User: This site mixes greasy side chains with acidic ones and exposed backbone. How does a small helical binder cover the nonpolar parts while satisfying the polar groups beside them? The target is a putative viral replication protein, and the binder has 66 residues.

Target: MNVQKRHWCFTAYAGHLGLDDDFSSEEIIDAMRSHWESVNDLPGIRYAIAQIEMCPTTHRLHIQGYLEFKDSKRMNTIYKMFPANLEYRKGSRDDARDYCRKKKWKGKDKGQVQRLPEFGQWRKERTTGISPKQRAIEMLKKGFTPAQILQYDVDAYFTHYKAIDSVYRLMLEAEISLITHGEEE

Starting binder: NSNSPAERAGARVVAEIIREGLARKKAEAKSDKERKRVESRQMFLEILARRENLKTLLKLMPILLR

In silico complex, binder last:
Amino acid sequence: MNVQKRHWCFTAYAGHLGLDDDFSSEEIIDAMRSHWESVNDLPGIRYAIAQIEMCPTTHRLHIQGYLEFKDSKRMNTIYKMFPANLEYRKGSRDDARDYCRKKKWKGKDKGQVQRLPEFGQWRKERTTGISPKQRAIEMLKKGFTPAQILQYDVDAYFTHYKAIDSVYRLMLEAEISLITHGEEE
Amino acid sequence: NSNSPAERAGARVVAEIIREGLARKKAEAKSDKERKRVESRQMFLEILARRENLKTLLKLMPILLR
């Protein structure tokens, strides 16, 4: 497949790590974990998440994961630095992440053995090219409370906490004023 | 690459140690199946070596050289 994409789902088996049936499940899990710990050193990597799963029917161990790169890459380029069965992302970004971290997907058991470390900022890509101030403004417009903004975007809240709290208060006061004026008329 | 120059240099040394061990195992392989197993480990070693991550190489060395 010669497509160039930035967003890739993958499944990596013990064979991709050069391991075979002579290794115990514990040894394979240890190797998978050790291999994953340096995934953030891949050239151009922006985001990475995975978990170790055991197929419920075949009992084969694998890493189920999702990678985002800064620049578009061909499958062969990715394979040379991260051997796996690779597929470019076809669904939503959130679905790709959840598929790699949840115990069940659409009611089916994923066979989760353990989650692996998540690298990169999940929400930072969604705000690329958008200032922390603009992100806070958009969340306030959507009705988020300051506590929710802190929860979802720590950097935006920390950078602009005084403005966020003040604007939220003014929006509440304006809403109360509009309700009072409308009811009296 | 977040590793220090010393760690990267150490990674290159450990990768060479593993590379030499795998070359010896390949030369001693008694079947095509055994030789292909070692070749798969050699390919994976080169992928790991490019990362220049000493900790990862040290952790995987016993498994790769088993």

Advisor: The binder presents its second and third helices to the site, and we can compare each candidate with the baseline, the best design so far. All structures and binding outcomes here are computed predictions, not measurements.

User: Binder R37, on helix 2, rests against target D20 and forms salt bridges with D20 and D22. Would R37K change binding?

Advisor: Yes, binding is predicted to strengthen. Lysine still rests on D20 but pairs with target D21 and D22, so it may suit this acidic loop better in this pose. R37K enters the baseline.

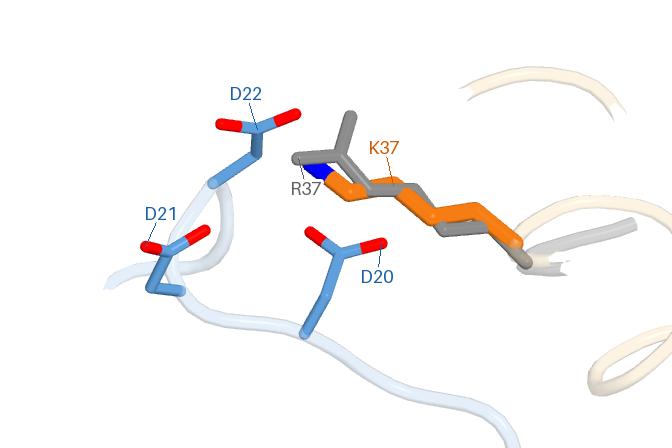
R37K beside target D20, D21 and D22, with the old side chain gray, the new one orange and target residues blue. These views use one predicted model apiece and draw its polar contacts as dashes; some don't hold up in repeat predictions, and the text doesn't count them.

User: Binder R41 and the terminal R66 both touch target F23. R66 also bonds to the target's D22 backbone and pairs with E27. Does R41Y+R66Y cost us anything?

Advisor: Yes, a large loss is predicted, with no reliable pose. Removing two positive charges near acidic residues may hurt, but neither mutation can be singled out.

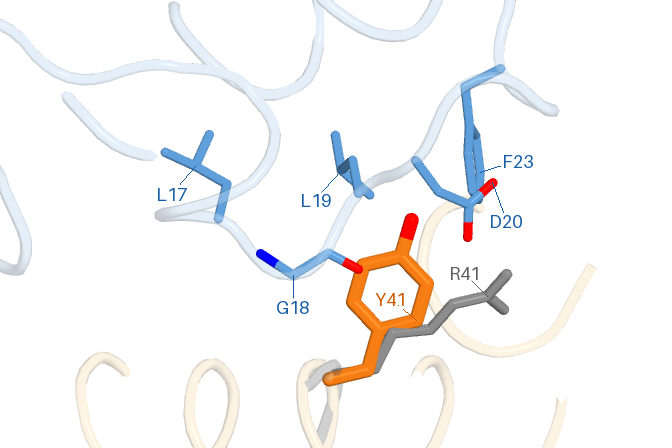
R41Y, laid onto the earlier pose, near target L17, G18, D20 and F23.

User: Binder L60, on helix 3, lies against target A31 and S34. Would R41V+L60T, which also replaces the arginine on F23, be preferred?

Advisor: No, the baseline is predicted to bind better. The binder shifts, V41 meets target G18, and T60 only grazes S34. Binder R51 also loses its hydrogen bonds to target H35. The shorter side chains may fill the interface less well.

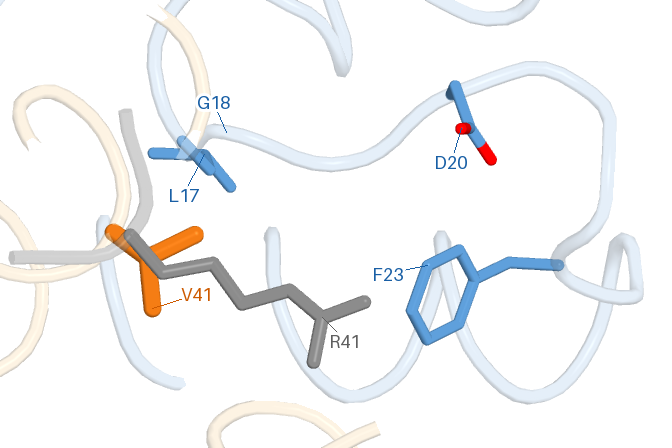
R41V near target L17, G18, D20 and F23.

User: Binder L48 brushes target H35, while K59 touches S34 and pairs with E37. Does L48R+K59F sacrifice binding strength?

Advisor: Yes, predicted strength drops sharply, and no dependable pose emerges. Crowding a charge into the interface or losing the salt bridge could each be responsible.

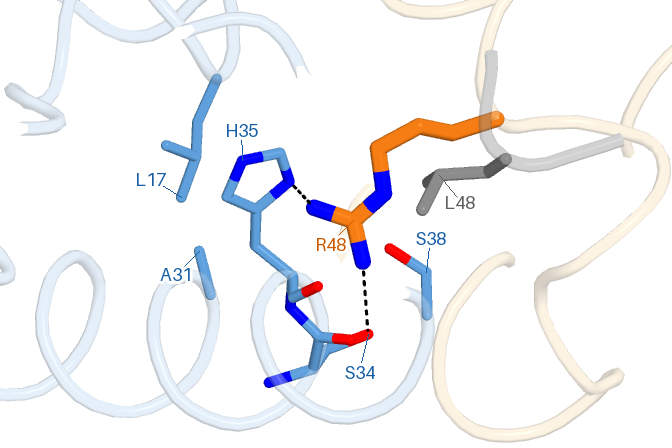
L48R near target L17, A31, S34, H35 and S38.

User: Binder N53, between the helices, touches target S38 and hydrogen-bonds to D41. Comment on N53L+L60V, which also shortens the leucine on A31 and S34.

Advisor: The prediction strongly disfavours it, leaving the pose uncertain. Leucine cannot make that hydrogen bond and valine has less reach, though their effects are inseparable here.

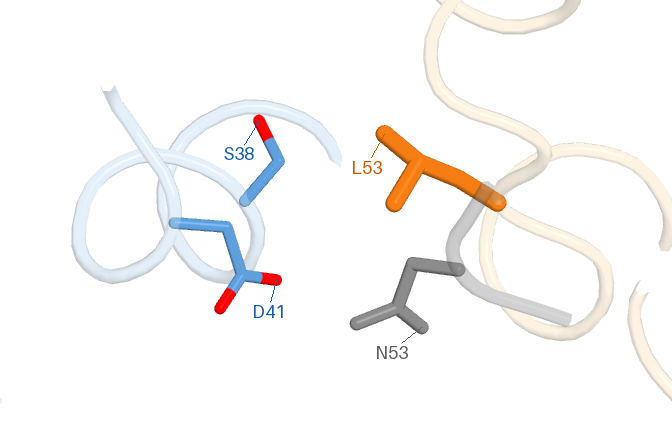
N53L near target S38 and D41.

User: I'm thinking about F44K, replacing the binder's ring against target L17 and H35. Worth it?

Advisor: Probably not: predicted binding falls steeply, with no convincing pose. Lysine likely loses the ring's broad packing and puts a charge in a sheltered spot.

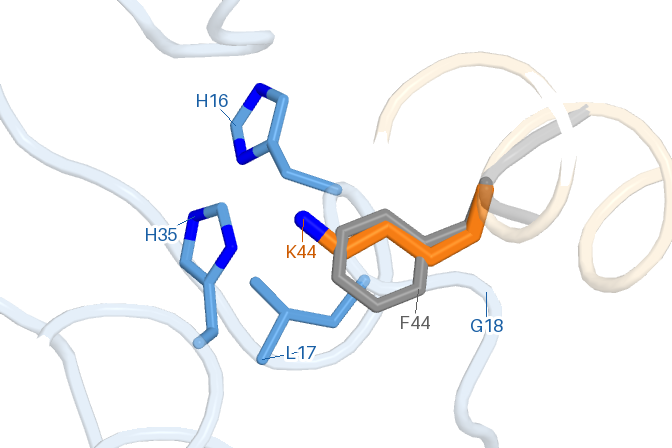
F44K, laid onto the earlier pose, near target H16, L17, G18 and H35.

User: Binder R51 hydrogen-bonds to target H35 and S38 and the backbones of H35 and M81. R41 still touches F23. Would R41T+R51F bind any differently?

Advisor: Yes, more weakly in the prediction. In a shifted pose, T41 bonds to the target's G18 backbone and F51 lies against E37, S38 and D41. Binder N53 loses its contacts. A ring seems a poor match for those polar neighbours, but R41T may contribute too.

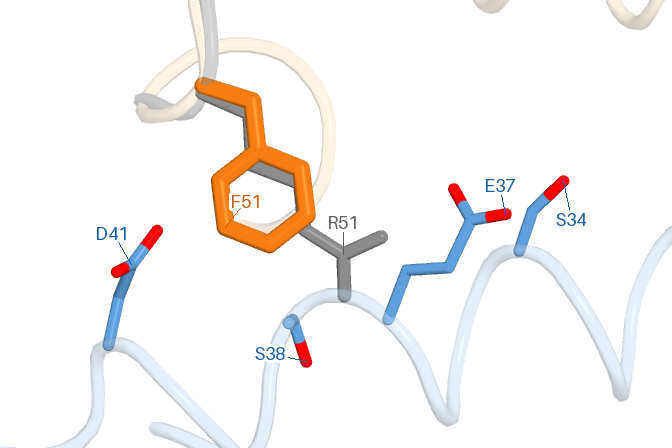
R51F near target S34, E37, S38 and D41, with the old binder laid onto the new pose.

User: Binder K37 pairs with target D21 and D22, and I63 nestles against L19, F23 and A31. Is there a cost to K37R+I63L?

Advisor: Yes, some predicted binding is lost. R37 regains its original partners, and L63 trades target L19 for E27. Undoing the earlier lysine gain could explain this without any harm from I63L.

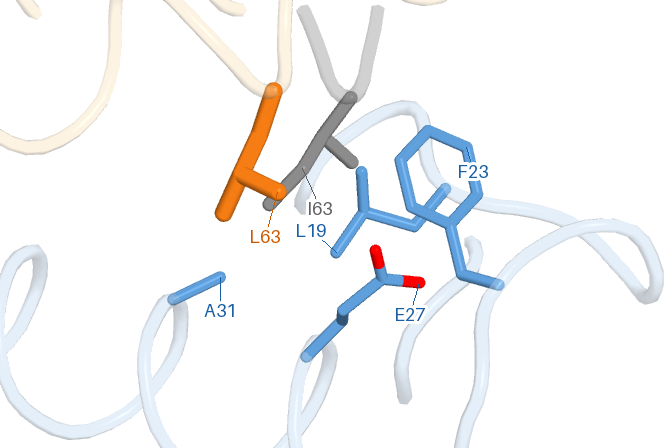
I63L near target L19, F23, E27 and A31.

User: Binder I47 sits against target M81 and P83. Would I47E be preferred for engaging the target?

Advisor: No, the baseline is predicted to bind far better, and the candidate has no trustworthy pose. Glutamate probably gives up water here without finding a compensating partner.

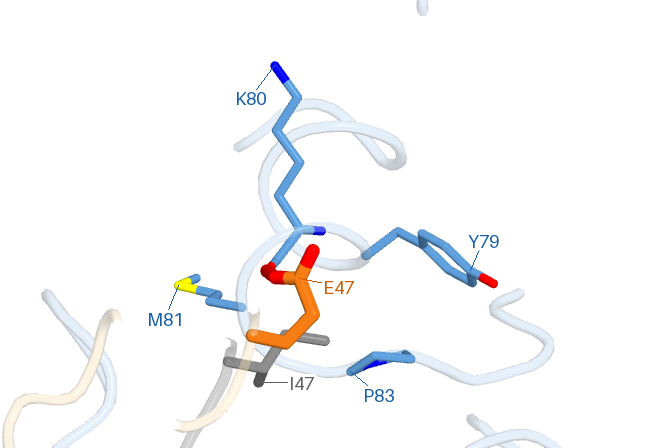
I47E near target Y79, K80, M81 and P83.

User: Does K37H+R66N sacrifice strength? Binder K37 holds target D21 and D22, while R66 engages D22, F23 and E27.

Advisor: No, predicted strength improves. H37 only skims target G18 and D20, and N66 keeps just F23. The binder shifts: R41 bonds to the target's G18 backbone, M43 reaches Y79, and R51 gives up bonds to H35 and S38. The new seating may outweigh the lost salt bridges. Both mutations carry forward.

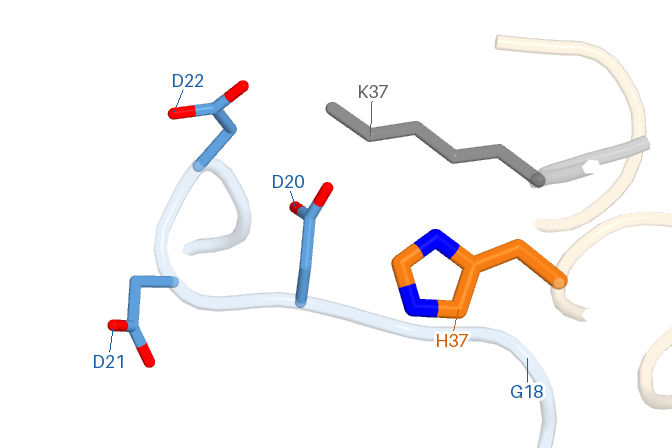
K37H near target G18, D20, D21 and D22.

User: With binder H37 hardly reaching target G18 and D20, does H37R favour or disfavour binding?

Advisor: It favours binding in the model. Arginine lies against G18 and forms a salt bridge with D20, although binder R41 leaves F23. Its reach and charge plausibly help in this shifted pose. The baseline now carries R37 and N66.

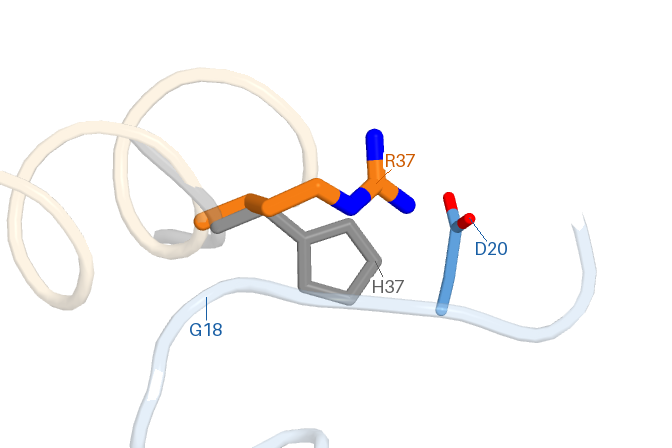
H37R beside target G18 and D20.

User: Binder S40 makes only faint contact with target G15 through G18. Is S40R worth it?

Advisor: Not for binding, as essentially no change is expected. R40 rests on target H16 without gaining a salt bridge, so it seems merely accommodated. The baseline keeps serine.

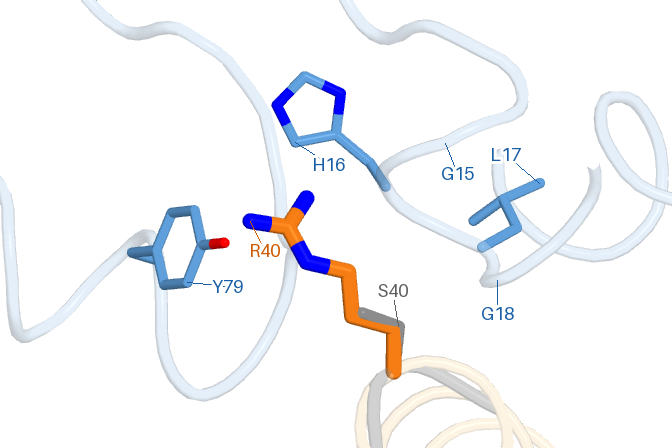
S40R near target G15, H16, L17, G18 and Y79.

User: Binder M43 leans on target Y79 and P83. Would M43E alter binding?

Advisor: Yes, it is predicted to be much weaker. Glutamate finds no stable contact, the pose moves, and binder F44 and L48 lose target A31 and S34. Methionine's nonpolar packing probably helps seat helix 2.

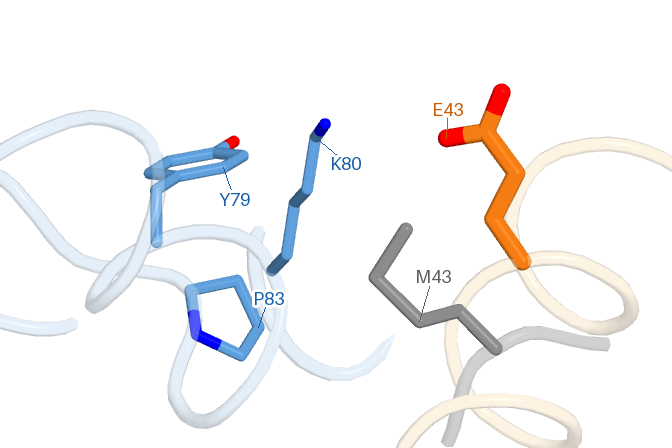
M43E near target Y79, K80 and P83.

User: Back at the binder serine skimming target G15 through G18, does S40I cost anything?

Advisor: Yes, predicted binding falls heavily. Isoleucine touches target H16, L17 and G18, but binder M43 loses Y79. Since arginine is tolerated, the trouble may be branching close to the backbone rather than size.

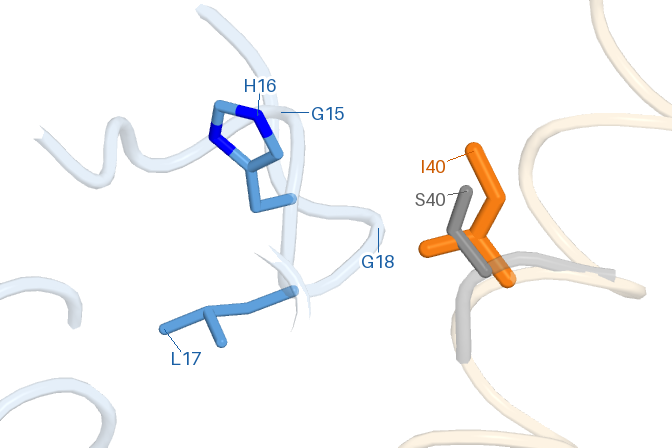
S40I near target G15, H16, L17 and G18.

User: Binder R41 now lies against target G18 and bonds to its backbone. Would R41K be preferred?

Advisor: No, the prediction greatly prefers the baseline and gives lysine no settled pose. Charge is preserved, so arginine's reach and flat, hydrogen-bonding tip probably matter.

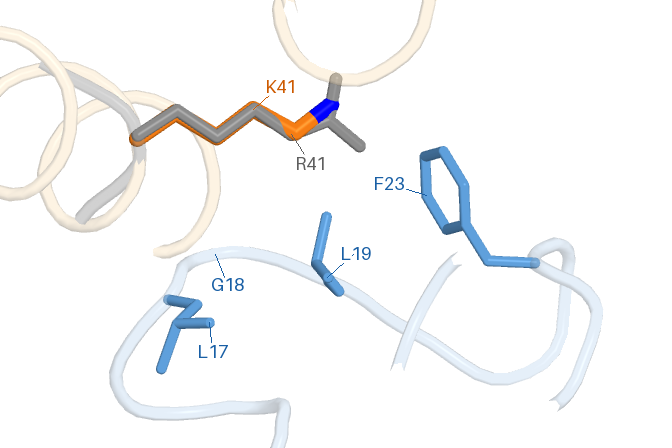
R41K near target L17, G18, L19 and F23.

User: Binder I63 now touches target L19, F23 and E27. Does I63R sacrifice strength?

Advisor: Yes, a great deal by prediction. Arginine keeps F23 and E27, bonds to the E27 backbone and pairs with target D30, but loses L19. Those polar gains apparently cannot replace compact nonpolar packing.

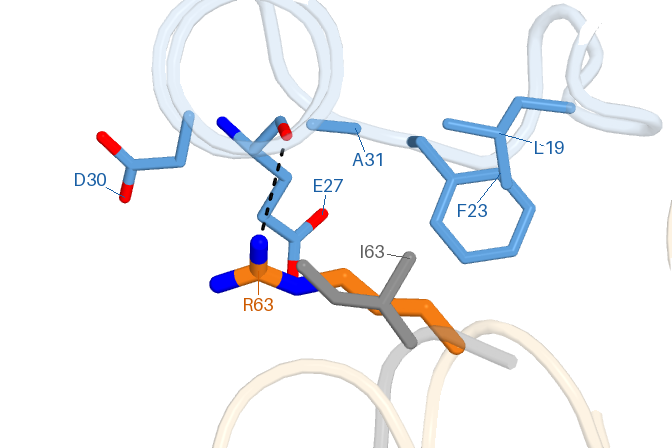
I63R near target L19, F23, E27, D30 and A31.

User: Binder L60 now only grazes target D30, A31 and S34. Which way does L60Q push binding?

Advisor: It strongly disfavours predicted binding. Glutamine touches A31 and S34 and hydrogen-bonds to S34, so the contacts don't explain the loss. Leucine might support the binder's own helix packing.

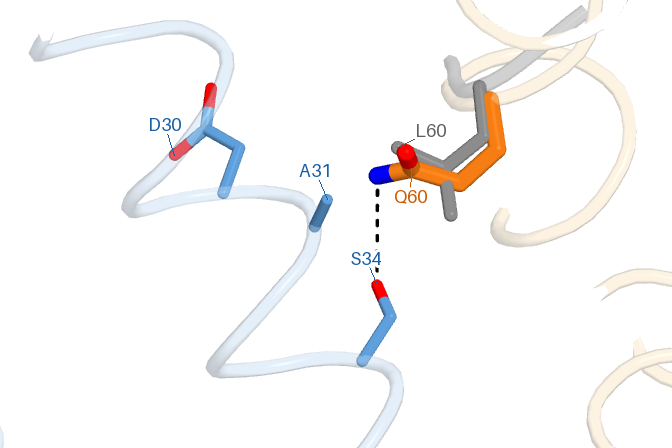
L60Q near target D30, A31 and S34.

User: What about I47M, replacing the binder's isoleucine on target M81 and P83? Worth it?

Advisor: Probably not, since a large drop is predicted. Methionine keeps both contacts and adds target H35, but the pose shifts, pulling binder M43 off P83 and F44 off A31. With glutamate also disfavoured, isoleucine's shape seems to matter alongside its greasiness.

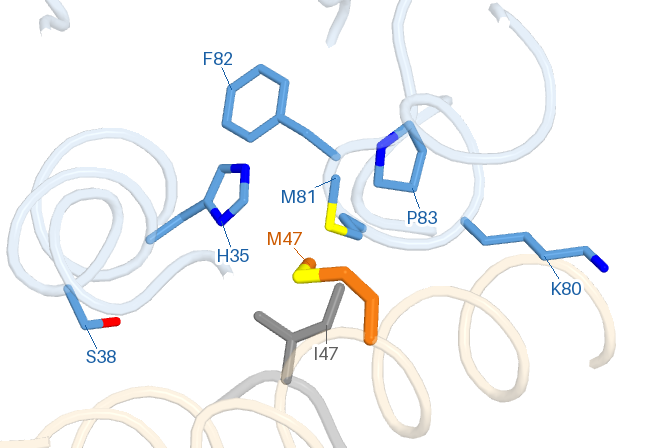
I47M near target H35, S38, K80, M81, F82 and P83.

User: Which design comes out best overall?

Advisor: The baseline reached with H37R: NSNSPAERAGARVVAEIIREGLARKKAEAKSDKERKRVESRQMFLEILARRENLKTLLKLMPILLN

It has a confidently modelled interface and is predicted to bind far better than the start. Position 37 has returned to arginine, so R66N is the only net mutation and accounts for that difference, perhaps by letting the binder settle differently.

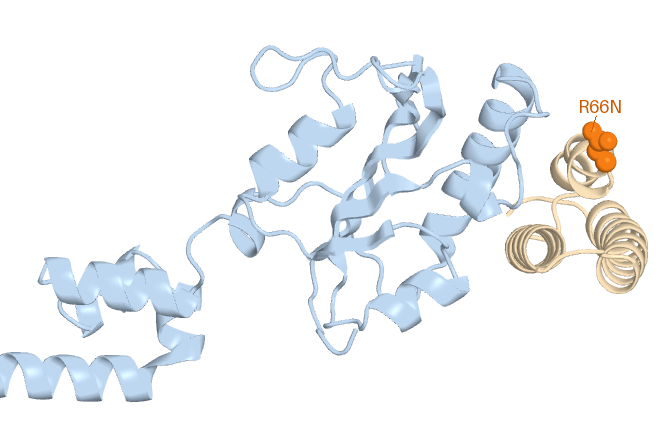
The final complex, with the target pale blue, the binder pale orange and the side chain that differs from the start as orange spheres.

User: So what does this target want from a binder?

Advisor: The predictions favour a nonpolar core with arginines at its edges. On helix 2, that means M43 against target Y79 and P83, F44 against L17, A31 and H35, and I47 against M81 and P83. On helix 3, they favour I63 against target L19 and F23, and leucine retained at 60.

At the edges, binder R41 bonds to the target's G18 backbone, and R37 pairs with D20, although lysine does better at 37 while R66 is present. Binder R51 pairs with target D41 and L48 touches S34, but neither is mutated alone. At the terminus, neutral N66 against target F23 is favoured over arginine.

The predictions argue against charges at binder positions 43, 44, 47 and 63, isoleucine at 40 and glutamine at 60. Even the conservative R41K and I47M fare badly, and an added contact is no guarantee of better predicted binding.